# Comparing nanobody variants against an S4-like RNA-binding protein

The target is an S4-like RNA-binding protein from Mycoplasmatota, or possibly one domain of it. Its binding site lies mostly on beta strands and mixes hydrophobic side chains with acidic ones.

Target sequence: MDIKIYGEFIKLGQFLKKIKIIDSGAEAKEFILNHKITINNKKPEGRNSKIYVGSIVWIDDEIFKIESEN

Starting nanobody: DVQLVESGGGLVQPGGSLRLSCAASGFTFSSYAMGWFRQAPGKEREFIGAISPKGGFAYYADSEQGRFTISRDNSKNTLYLQMNSLRPEDTAVYYCAKSKREKRLSPNGSRYDYWGQGTLVTVSS

Predicted complex (target, then binder):
Amino acid sequence: MDIKIYGEFIKLGQFLKKIKIIDSGAEAKEFILNHKITINNKKPEGRNSKIYVGSIVWIDDEIFKIESEN
Amino acid sequence: DVQLVESGGGLVQPGGSLRLSCAASGFTFSSYAMGWFRQAPGKEREFIGAISPKGGFAYYADSEQGRFTISRDNSKNTLYLQMNSLRPEDTAVYYCAKSKREKRLSPNGSRYDYWGQGTLVTVSS
Repeated sequence: MDIKIYGEFIKLGQFLKKIKIIDSGAEAKEFILNHKITINNKKPEGRNSKIYVGSIVWIDDEIFKIESEN
Repeated sequence: DVQLVESGGGLVQPGGSLRLSCAASGFTFSSYAMGWFRQAPGKEREFIGAISPKGGFAYYADSEQGRFTISRDNSKNTLYLQMNSLRPEDTAVYYCAKSKREKRLSPNGSRYDYWGQGTLVTVSS
């Protein structure tokens, strides 16, 4: 999916909230532990992992492409 | 009513090319990711690829990358599949599908709620 962000990156926890998979940042740690997530085919370390513009993110069976707002 | 109508199938020789179309109506086409799937006789439906709502990103099954290109024209509510270097194993009924949720893209067929009737592609000498 075309997910547009401002700046060079978004943190994984912020991203999960932005796409409304979680309601708050506090849910991020549990979600990441219980779901299959990759950023450019690599498992993230946690909610503070950076997702740069141009990245492909998998969350379980869904695919997201990160693009610049500008 | 949501409708998806595939067209462009037919008989083609190995090594040939074919362009499929999927005419969409009954929903805001530009808000949804669209997918292409196929089903050969006696086999389960197979994901080919999917394209984002605005067409800026397409994801392809590993085995099909490089030979097939998905595009869309949101002004015509039409999805396309360009197939090159066709092989006999590409023989199948080809389906376009609309994702269930806006802005969500997946290779998983259960994430699609509307499907076309299919168009038959036969690759044979």

Every structure here, and every gain, loss or tie, is computed rather than measured. Residues are numbered sequentially along each chain, without an antibody numbering scheme. Each design is made from and compared with the reference, the best design so far.

## L to S at position 105

In the binder's CDR3 loop, L105 rests against target I63, and their backbones share a hydrogen bond. Serine here is computed to be unfavorable. No reliable pose emerges, but losing the leucine's hydrophobic contact is a plausible cause.

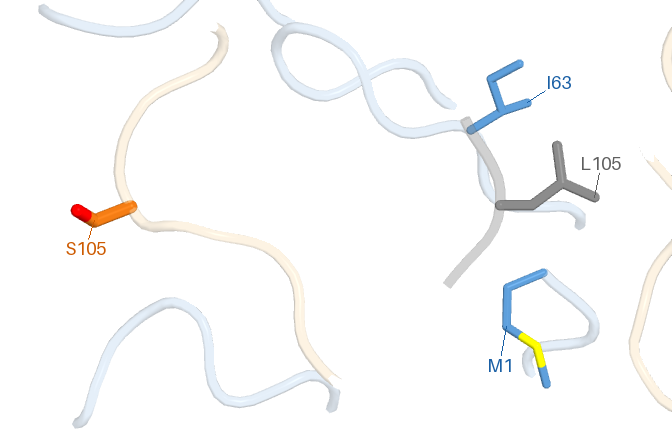
L to S at position 105, overlaid on the earlier pose, with the old side chain gray, the new one orange and target M1 and I63 blue. The close-ups each come from a single predicted structure, whose polar contacts are dashed; the text follows the consensus of the predictions, so the two can differ.

## R to N at position 111

R111, also in CDR3, lies against target D61 and forms a salt bridge with it. With asparagine, predicted affinity is lower. The binder's placement is uncertain, though a short, neutral side chain could not keep that charge pairing.

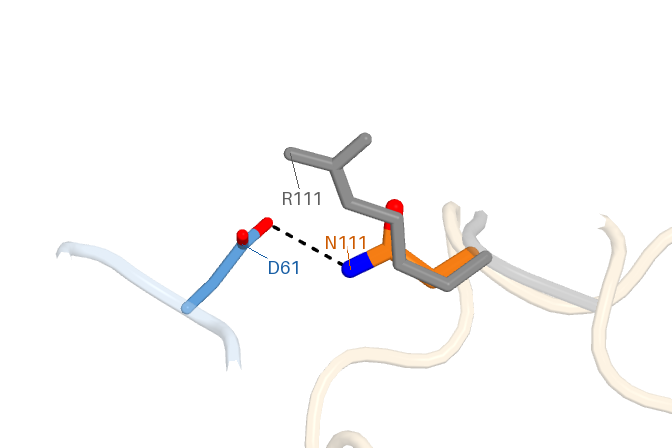
R to N at position 111, beside target D61.

## P to W at position 107

P107 in CDR3 touches target W58 and I63. Tryptophan leaves predicted binding about level, so the reference stays. The new ring meets target W58 and D61, while binder R104 loses its contacts with target I19 and F64. Gains and losses may cancel.

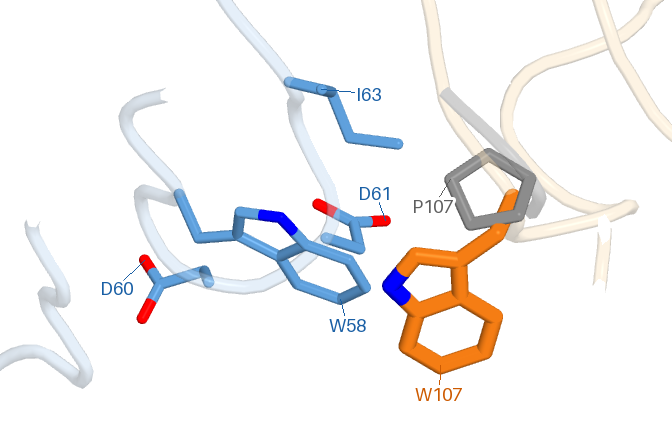
P to W at position 107, with target W58, D60, D61 and I63.

## K to S at position 54 and K to R at position 103

K54 in CDR2 only grazes target D2, and K103 in CDR3 leans on target M1. The pair of substitutions comes out ahead in the prediction and becomes the reference.

S54 hydrogen bonds to target D2 through both backbone and side chain, while R103 keeps the contact with M1. The new bonds suggest an explanation, but neither substitution is tested alone.

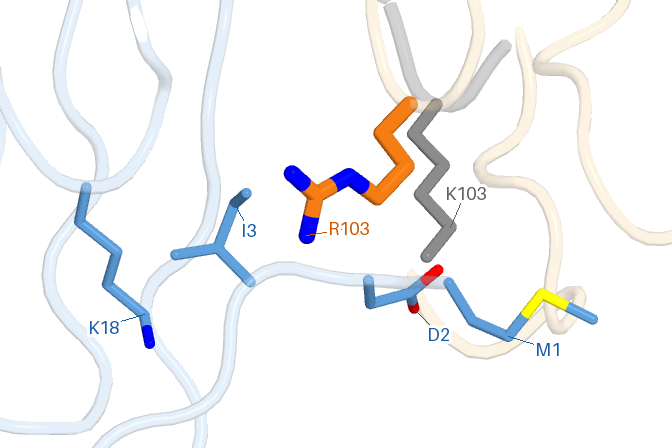
K to R at position 103, with target M1, D2, I3 and K18.

## S to E at position 106

S106 in CDR3 hydrogen bonds to the backbone of target D61 and sits against E62. Glutamate makes a far poorer predicted binder, with no dependable pose. It probably forfeits the hydrogen bond while pushing negative charge toward two acidic residues.

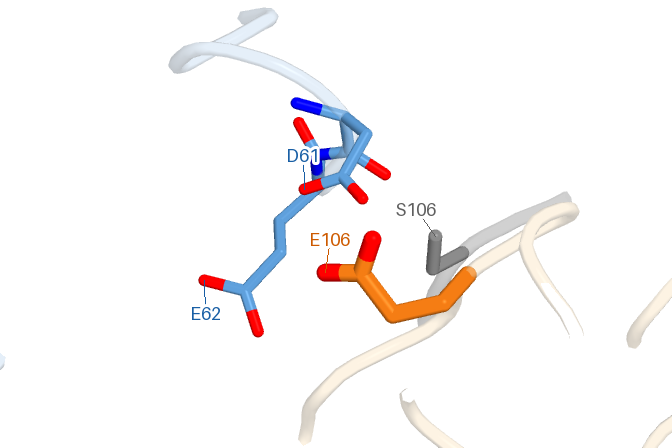
S to E at position 106, overlaid on the earlier pose beside target D61 and E62.

## S to G at position 106

The same serine, with its contacts to target D61 and E62, now becomes glycine. This is predicted to diminish binding sharply, and the pose is again unresolved. Glycine adds neither bulk nor charge, which suggests that the serine hydroxyl itself matters, although extra loop flexibility could contribute.

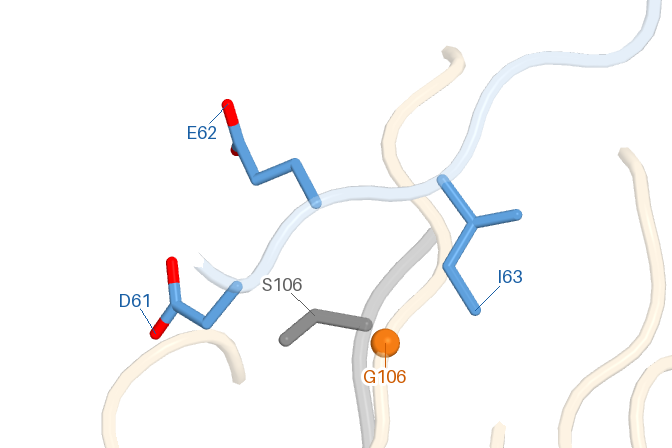
S to G at position 106, overlaid on the earlier pose beside target D61, E62 and I63.

## P to I at position 107

Isoleucine replaces the proline that lies against target W58 and I63. Predicted affinity is higher, and this design becomes the reference.

I107 touches target W58 and D61 and makes a backbone-to-backbone hydrogen bond with D61. Binder S106 gains another bond to D61, and binder R103 reaches target I3. Unlike proline, isoleucine has a backbone NH to donate. So does tryptophan, which makes no such bond, so side-chain shape probably matters too.

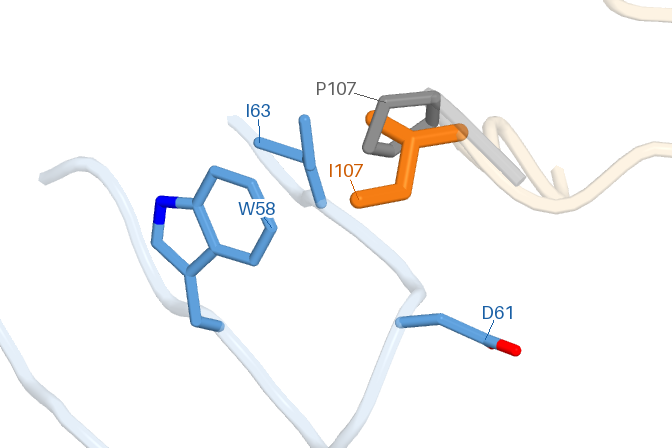
P to I at position 107, with target W58, D61 and I63.

## F to Y at position 57 and S to G at position 106

F57 in CDR2 covers target I56, I63 and K65, while S106 bonds to target D61 and touches E62. The combination comes out behind in the prediction.

Y57 keeps the same partners, but G106 only brushes its neighbors. Binder R111 gains a salt bridge to target E62, and binder R103 leaves target I3. The earlier glycine result points to position 106 as the likely cause, leaving tyrosine's own effect unknown.

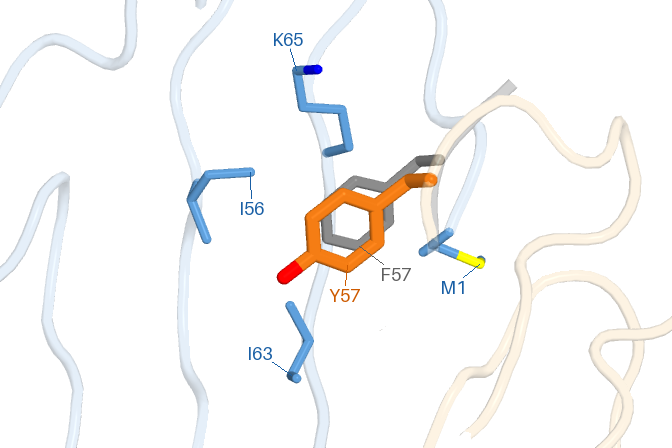
F to Y at position 57, with target M1, I56, I63 and K65.

## I to T at position 107

I107 contacts target W58 and D61 and bonds to the D61 backbone. Threonine is computed to be unfavorable. It preserves the backbone bond and the W58 contact but no longer nestles against D61, perhaps because the smaller, more polar side chain fills the space less well.

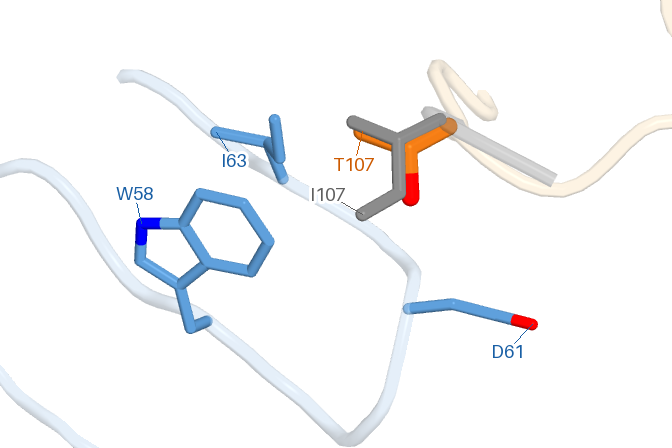
I to T at position 107, with target W58, D61 and I63.

## Y to R at position 59

Y59 in CDR2 lies against target W58 and I63. With arginine, predicted affinity is much lower. The complex cannot be modelled with confidence, but a flexible, charged side chain is probably a poor substitute for a ring on this hydrophobic patch.

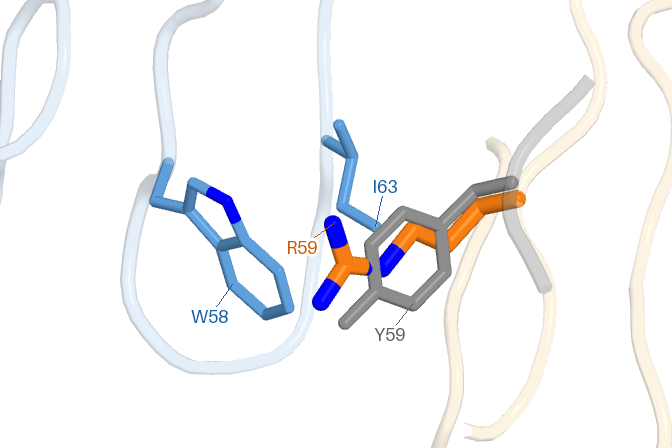
Y to R at position 59, with target W58 and I63.

## S to G at position 52 and F to H at position 57

In CDR2, S52 hydrogen bonds to target D2, and F57 spans target I56, I63 and K65. Together, the substitutions fall far behind in the prediction. No trustworthy pose results. Removing the hydroxyl, making the ring more polar, or both could be responsible.

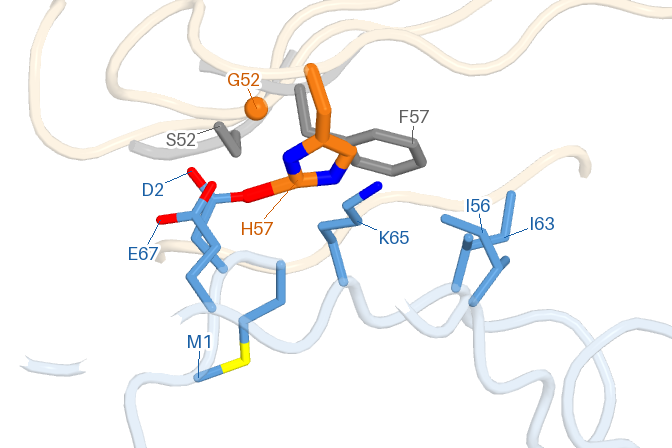
S to G at position 52 and F to H at position 57, with target M1, D2, I56, I63, K65 and E67.

## I to L at position 107

I107, seated against target W58 and D61, is exchanged for its isomer leucine. The result is a much poorer predicted binder.

L107 still touches W58 but loses both the packing and the backbone bond with D61, and binder S106 loses a bond to D61 too. Isoleucine and threonine both branch at the beta carbon and both make the backbone bond, so branching close to the main chain may help shape this loop.

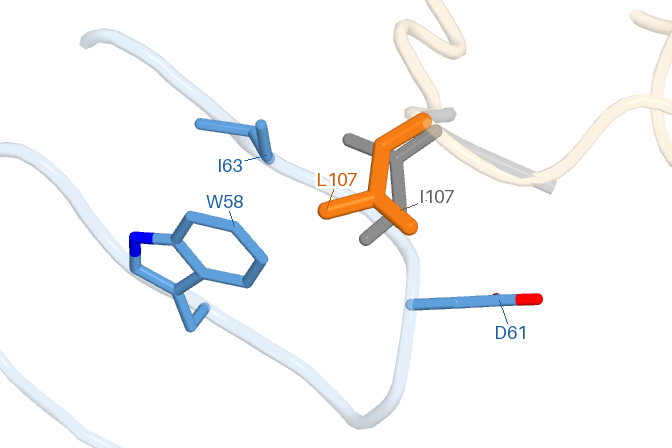
I to L at position 107, with target W58, D61 and I63.

## P to D at position 53

P53 in CDR2 rests on target M1. Aspartate is predicted to boost binding and is carried into the reference.

The contacts do not readily explain this. D53 sits near the like-charged target D2, and binder S54 loses its backbone bond to that residue. Binder R103 and R104 also lose contacts with target I3 and I19, respectively. R103 does gain a hydrogen bond to the D2 backbone, which may offset some of the cost.

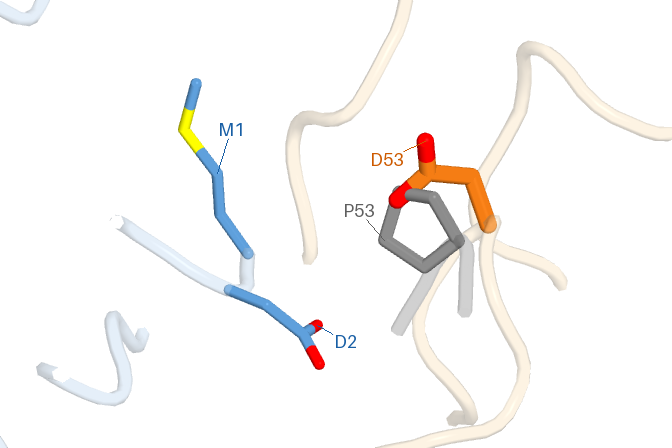
P to D at position 53, with target M1 and D2.

## R to Y at position 111

Tyrosine replaces the arginine that pairs with target D61. The substitution is computed to be strongly unfavorable. Y111 touches target E62 instead, and binder S106 loses a bond to D61. As with asparagine, the missing positive charge is a likely reason.

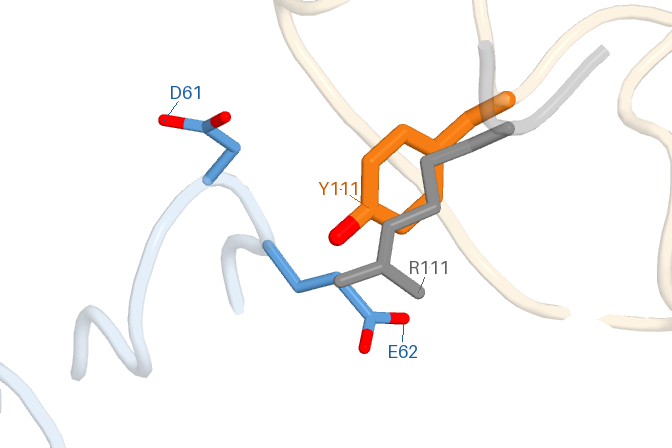
R to Y at position 111, with target D61 and E62.

## F to H at position 57

This time F57, lying across target I56, I63 and K65, changes alone. Predicted affinity is far lower. Histidine keeps I56 and K65 but loses I63, and binder S106 gives up a bond to target D61. The patch appears to prefer a larger, more hydrophobic ring.

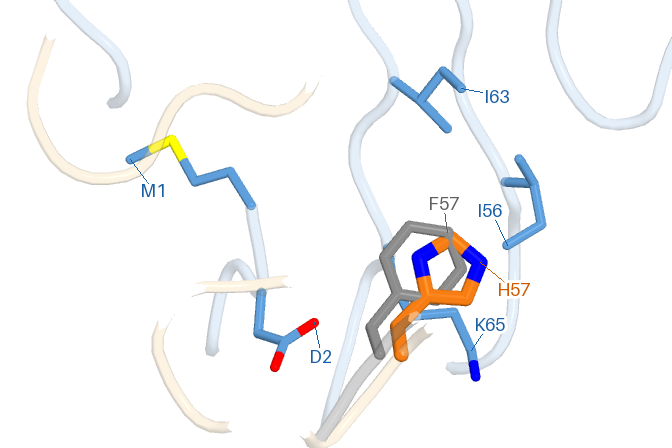
F to H at position 57, with target M1, D2, I56, I63 and K65.

## R to Y at position 103 and S to N at position 106

R103 touches target M1 and bonds to the D2 backbone, while S106 bonds to the backbone and side chain of target D61. Changing both is predicted to diminish binding greatly.

Y103 and N106 still touch M1 and D61, respectively, but those hydrogen bonds vanish, as does binder R111's hold on D61. Binder D53 is no longer close to target D2. The lost polar contacts probably explain the drop, though the two substitutions' effects cannot be separated.

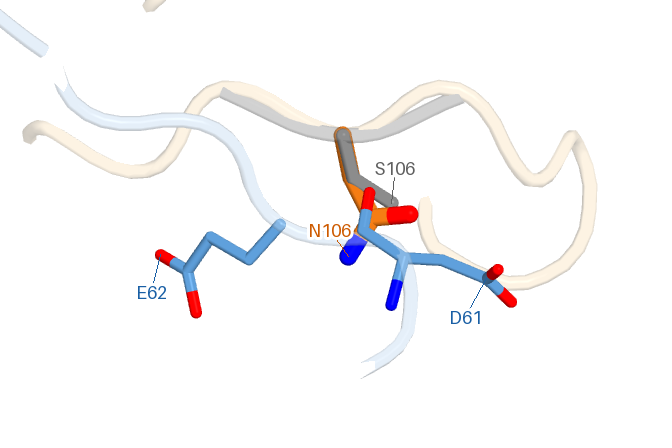
S to N at position 106, with target D61 and E62.

## The final design

The best design overall carries P to D at position 53, K to S at position 54, K to R at position 103 and P to I at position 107. It is a far better predicted binder than the start, and its interface is modelled with confidence.

Final sequence: DVQLVESGGGLVQPGGSLRLSCAASGFTFSSYAMGWFRQAPGKEREFIGAISDSGGFAYYADSEQGRFTISRDNSKNTLYLQMNSLRPEDTAVYYCAKSKRERRLSINGSRYDYWGQGTLVTVSS

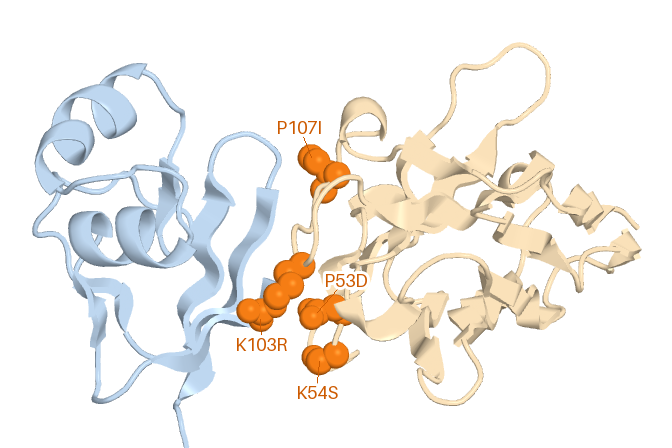
The final complex, with the target pale blue, the binder pale orange and side chains that differ from the start as orange spheres.

## What this target wants from a binder

The predictions favor hydrophobic cover over target I56, W58 and I63, supplied by aromatic F57 and Y59, aliphatic L105 and beta-branched I107. Around target D61, they favor a small hydrogen bond donor, S106, and a positive charge, R111. Binder N108 and R104 also engage target D61 and E62, respectively, though neither is varied.

Near target M1 and D2, the preferred design has S52, D53, S54 and R103. Of these, only D53 is tested alone, and the reason for its predicted benefit is unclear.

The predictions argue against making binder positions 57, 59 or 105 markedly more polar, replacing the serine at 106 or removing the charge at 111. At 107, hydrophobicity alone is not enough, since even leucine is computed to be a poor stand-in for isoleucine.